# Fitting a helical minibinder to a bacterial KTSC domain

How do you grip a surface whose chemistry changes every few steps? Our target, a bacterial KTSC domain-containing protein, offered serine-rich loops, a helix with exposed glycines, a group of aromatic rings and several positively charged arginines. A binder had to meet all of these with one set of side chains.

Here is the target: MIRDHVVSSCLRSVGHDAEADVLEIEFVSGAVYRYTAVPRRVHRELLGASSLGGYFNREIRGRYAYRRSA

And here is the starting design, a 92-residue minibinder: MSERRRRRRIQFRIRLRRVRRLLRQLERVVRHARHHGLLHNPAVAAIINELMDAIYQIIFEEMMLLEEDEEDHEEEREELERLLRRVSRYEN

The binder laid its second helix across the site, with further contacts from its third helix and closing loop. A script chose the swaps, and each was made on the best design so far, which I'll call the parent. Every structure and binding outcome here was estimated by computation, and none was measured.

## 1. F60I

Our first call was for F60I: predicted binding was flat. In the middle of helix 2, the binder's phenylalanine had rested against the target's C10, G53, F56 and N57. Isoleucine kept the last two, gave up the others and reached the target's F27. Small gains and losses also appeared elsewhere. Apparently another greasy side chain could do this job, and we kept the parent.

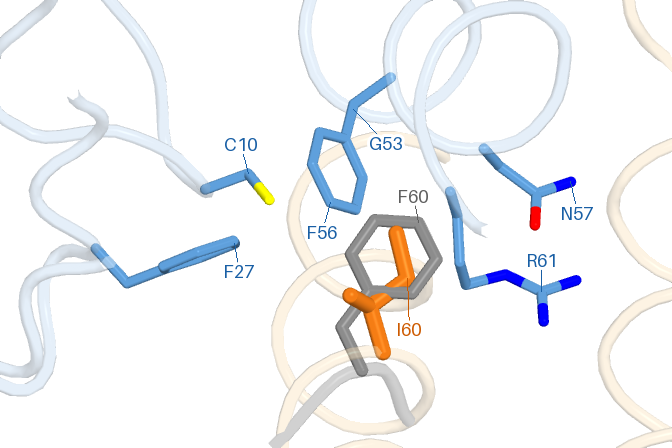
F60I among the target's C10, F27, G53, F56, N57 and R61, with the old side chain gray, the new one orange and target residues blue. Here and below, any dashes link polar atoms that lie close in one sampled model; some don't hold up in repeat predictions, and the text doesn't count them.

## 2. E81R

The predicted outcome of E81R for engagement of the target was a loss. The binder's E81, on helix 3, had formed a salt bridge with the target's R61, and the variant could not be placed reliably. The swap set one positive charge opposite another, so it plausibly cost an attraction and added a repulsion.

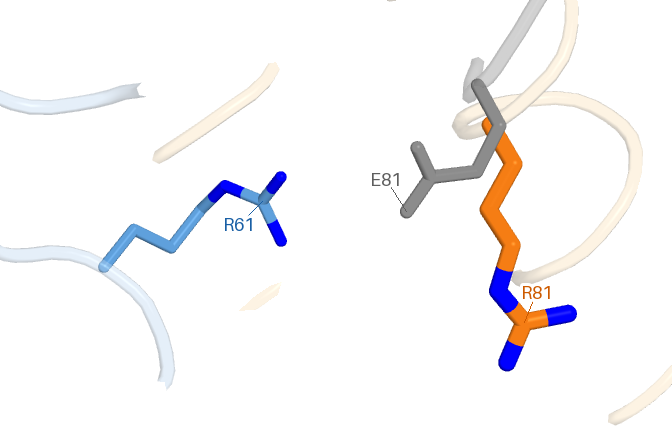
E81R shown with the target's R61.

## 3. Y56L

Judged against the parent, the Y56L variant's modelled hold was looser. This helix 2 tyrosine had lain over the target's G53, G54 and N57. Glycines leave backbone exposed, and a flat ring can cover it in a way that branched leucine probably cannot. That is an inference, because the variant's position on the target was uncertain.

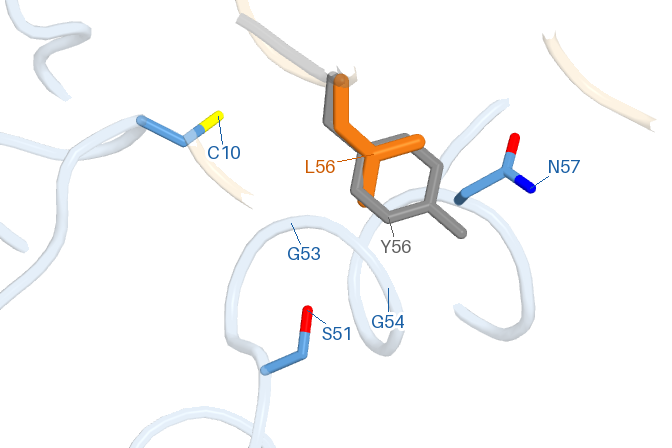
Y56L laid onto the earlier design's pose, with the target's C10, S51, G53, G54 and N57.

## 4. E68M

For E68M, computed binding was steady. The binder's glutamate, on helix 2, had paired its charge with the target's R68. Methionine instead leaned against that arginine and the target's Y33. Elsewhere, the binder's M63 met the target's R61, while the binder's N49 left the target's S50. Nonpolar contact seems to have made up for the salt bridge, but the parent stayed.

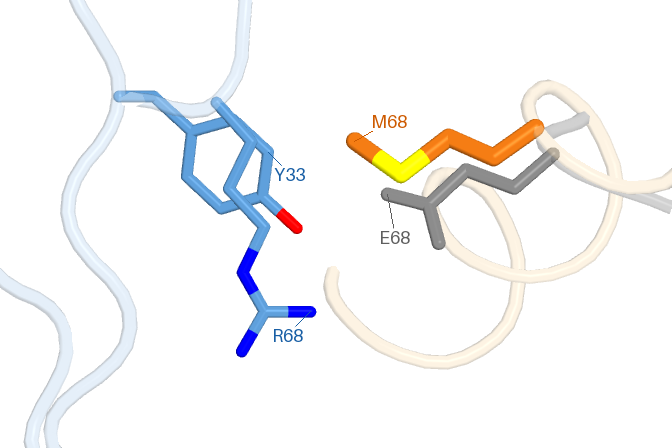
E68M beside the target's Y33 and R68.

## 5. E81F

E81F is worth a look, because it impaired predicted binding. Again the salt bridge to the target's R61 was removed, and again no dependable arrangement emerged. Phenylalanine carries no charge, so repulsion could not explain both results here. The simpler reading was that the binder's acid itself mattered.

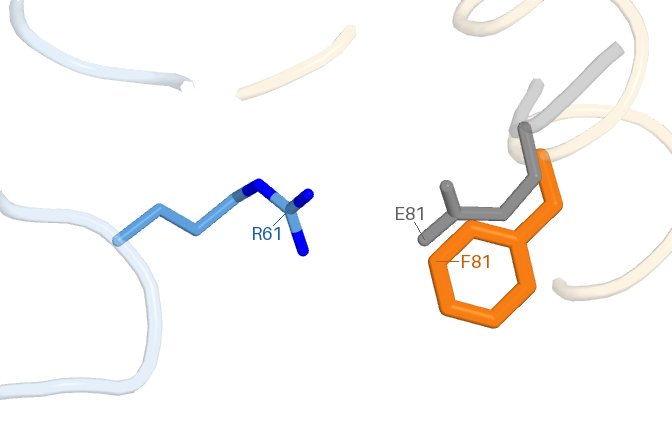
E81F shown with the target's R61.

## 6. F60L

F60L probably left the binder holding on just as tightly, by the prediction. Like isoleucine, leucine kept contact with the target's F56 and N57 and let go of its C10 and G53. The binder's E61 reached the target's F27, while the binder's N49 and E91 shed some contacts. Position 60 thus seemed to accept hydrophobic bulk with or without a ring. We still carried phenylalanine forward.

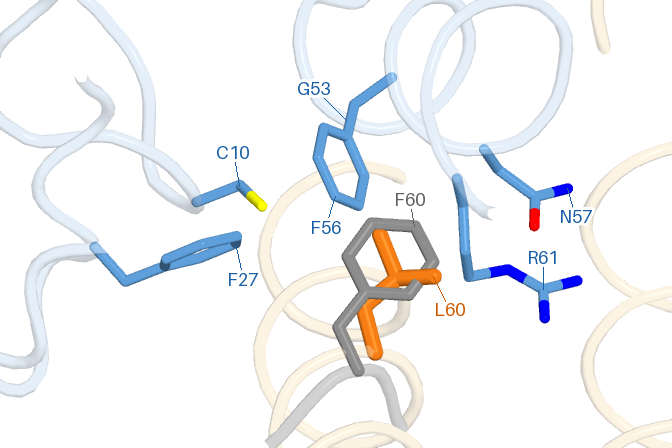
F60L among the target's C10, F27, G53, F56, N57 and R61.

## 7. M64F

For M64F, the call was that predicted binding went up. One helical turn past position 60, the binder's methionine had touched the target's F27 and Y33, and phenylalanine touched the same pair. So the identity of the partners doesn't explain the gain. A rigid ring may simply have fitted those aromatics better than a flexible chain did. This variant became the parent.

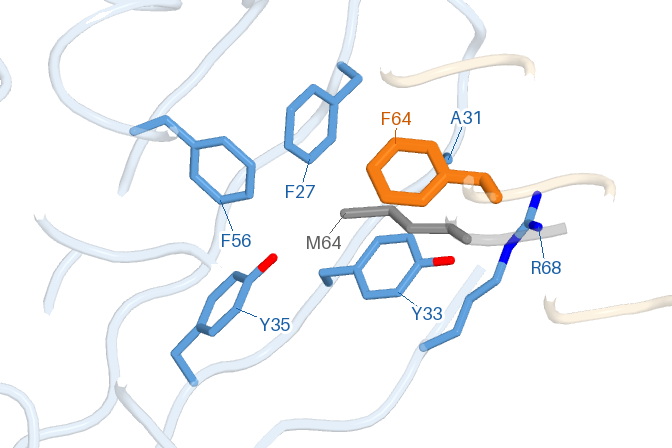
M64F with the target's F27, A31, Y33, Y35, F56 and R68.

## 8. E50D

The computed outcome of E50D was essentially no change. The binder's glutamate, on helix 2, only grazed the target's S9, and so did aspartate. The swap kept the charge and shortened the side chain by one carbon, with no evident effect on the interface. It was not adopted in this trial.

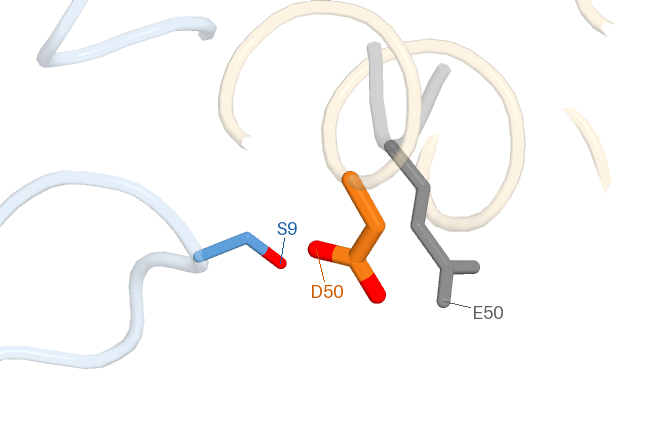
E50D near the target's S9.

## 9. Y56L

Against the parent that now carried F64, Y56L had a far looser predicted hold. The tyrosine that covered the target's G53, G54 and N57 was gone, and once more the binder found no convincing placement. The ring at position 64 evidently could not compensate, which suggests that the two aromatics did separate jobs.

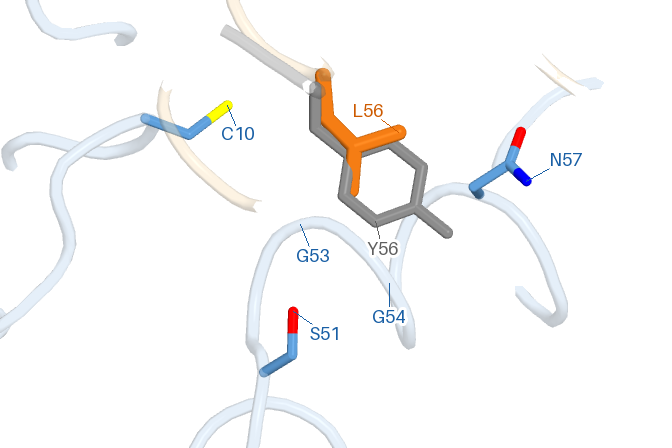
Y56L with the target's C10, S51, G53, G54 and N57.

## 10. F64L

For F64L, modelled binding was much lower. The binder's ring had nestled against the target's F27 and Y33, and with leucine the complex could not be modelled with confidence. Recall that this same substitution had been tolerated at position 60. Here, being hydrophobic was apparently not enough, and the reach or flat face of the ring seemed to count.

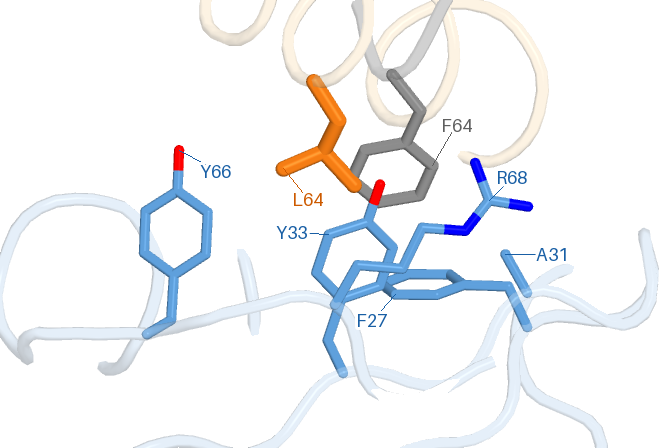
F64L with the target's F27, A31, Y33, Y66 and R68.

## 11. D53R

D53R deserves attention, because it severely weakened predicted binding. The binder's aspartate, on helix 2, had hydrogen-bonded to the target's S8 and S51 while tucked against its S9 and C10. A short carboxylate is well suited to accepting bonds from serine hydroxyls. Arginine is long, positive and a donor, so it likely fitted neither the space nor the partners. The variant had no trustworthy docked position.

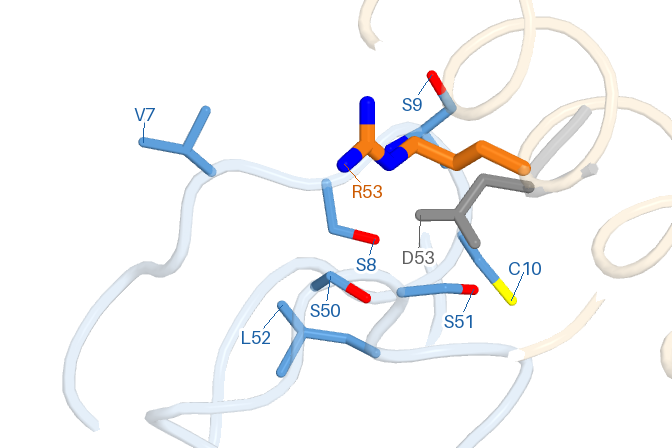
D53R laid onto the earlier design's pose, with the target's V7, S8, S9, C10, S50, S51 and L52.

## 12. M63L

M63L probably left the binder gripping more tightly, according to the model. The methionine, on helix 2, had rested against the target's R61, whereas leucine only brushed it. Less contact hardly explains a gain. Leucine might have steadied the helix or left more room for the arginine, but both are guesses. This variant became the parent.

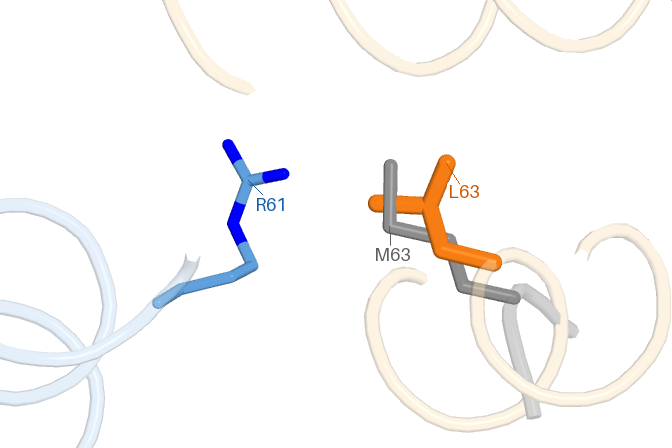
M63L near the target's R61.

## 13. E50D

The call for E50D, now on the parent with L63, was that predicted binding rose. Both the old acid and the new one still only skimmed the target's S9, so the contacts offered no explanation. Since the same swap had been neutral earlier, its benefit may depend on the background or reflect variation between predictions. We carried D50 forward.

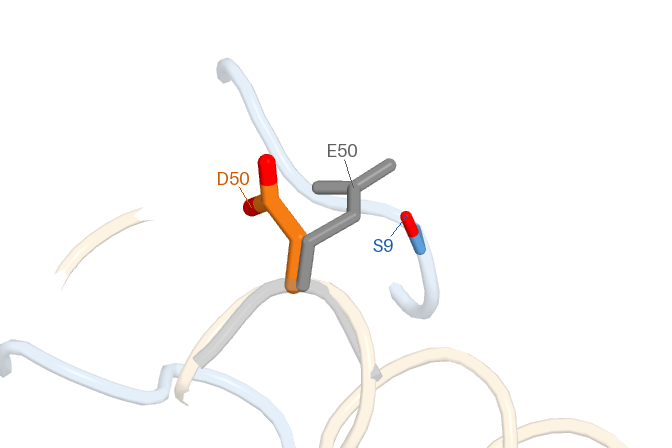
E50D shown with the target's S9.

## 14. F64M

The predicted outcome of F64M was a large loss. Restoring the original methionine kept contact with the target's F27 and Y33 and even added its F56, although the binder's N49 slipped off the target's S50. Notice that touching more neighbors did not mean a better design. Together with the leucine result, this pointed to a preference for an aromatic ring at position 64.

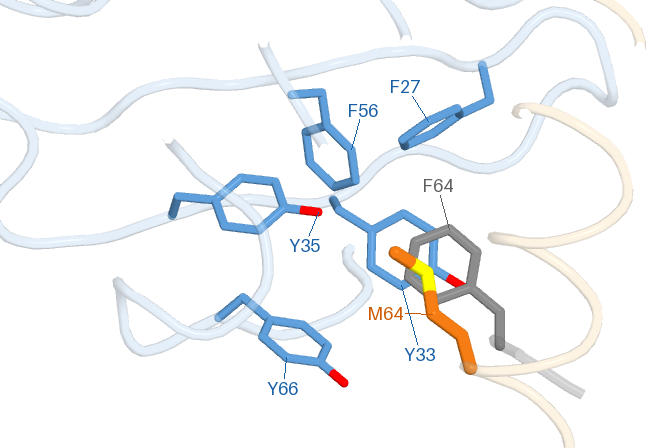
F64M with the target's F27, Y33, Y35, F56 and Y66.

## 15. E81G

Compared with the parent, the E81G variant's expected hold was far looser. Glycine made no lasting contact with the target, and the salt bridge to the target's R61 disappeared. Glycine may also have loosened helix 3. But arginine, phenylalanine and glycine all lacked the negative charge, and that shared absence was the likeliest cause of their predicted losses.

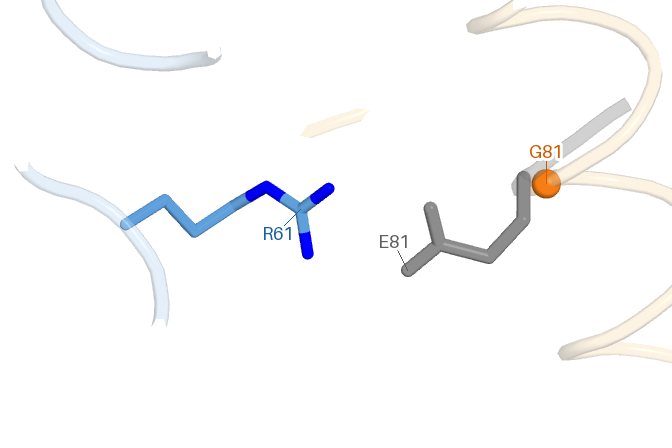
E81G shown with the target's R61.

## 16. Q57A

For Q57A, predicted binding was much higher. The binder's glutamine, on helix 2, had pressed against the target's C10 and V28, and alanine retained only C10. Meanwhile, the binder's D53 gained a hydrogen bond to the backbone of the target's L52, and the binder's F64 reached the target's Y66. Trimming a bulky polar side chain may have let the helix settle more snugly. We kept this swap.

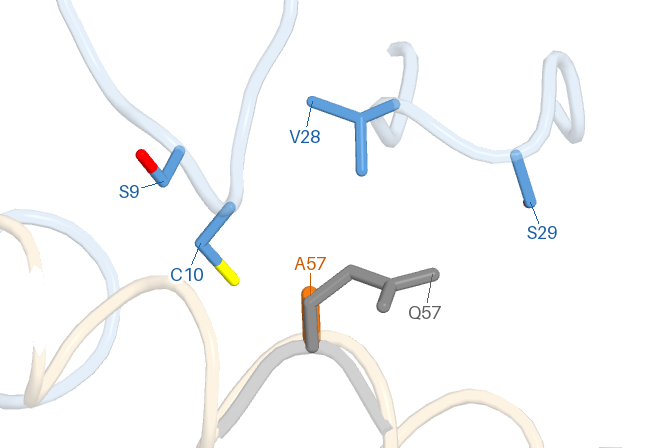
Q57A with the target's S9, C10, V28 and S29.

## What this target wants

The best design overall carried E50D+Q57A+M63L+F64 in place of the starting residues at those positions. Its predicted binding was far better than the start's, and its interface was modelled with confidence.

Here is its sequence: MSERRRRRRIQFRIRLRRVRRLLRQLERVVRHARHHGLLHNPAVAAIINDLMDAIYAIIFEELFLLEEDEEDHEEEREELERLLRRVSRYEN

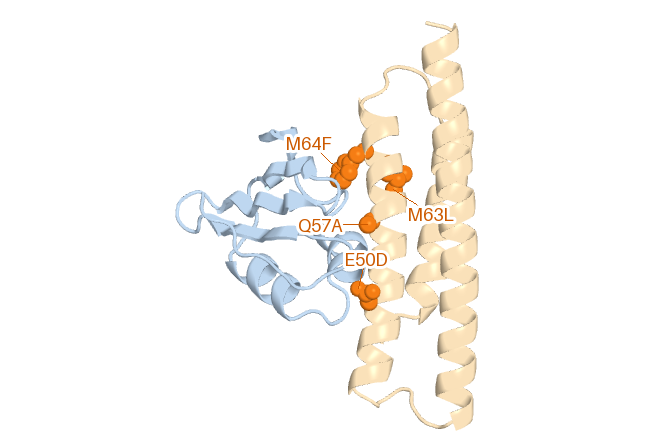
The final complex, with the target pale blue, the binder pale orange and side chains that differ from the start as orange spheres.

So what did the predictions favor? On the binder's second helix, they favored tyrosine at 56 over the target's glycines and phenylalanine at 64 against the target's F27, Y33 and Y66. They also favored keeping the binder's D53 among the target's serines and its E81 opposite the target's R61. Position 57 did best small, with alanine beside the target's C10.

Leucine at 63 and aspartate at 50 helped for less certain reasons, though in the final model the binder's D50 did hydrogen-bond to the target's S9. Position 60 accepted phenylalanine, isoleucine or leucine, and position 68 accepted glutamate or methionine. The binder's N49, E67, L84 and E91 also met the target, but were never varied.

The things to avoid, on these predictions, were trading the rings at 56 and 64 for aliphatic chains, putting arginine at 53, removing the acid at 81 and crowding position 57.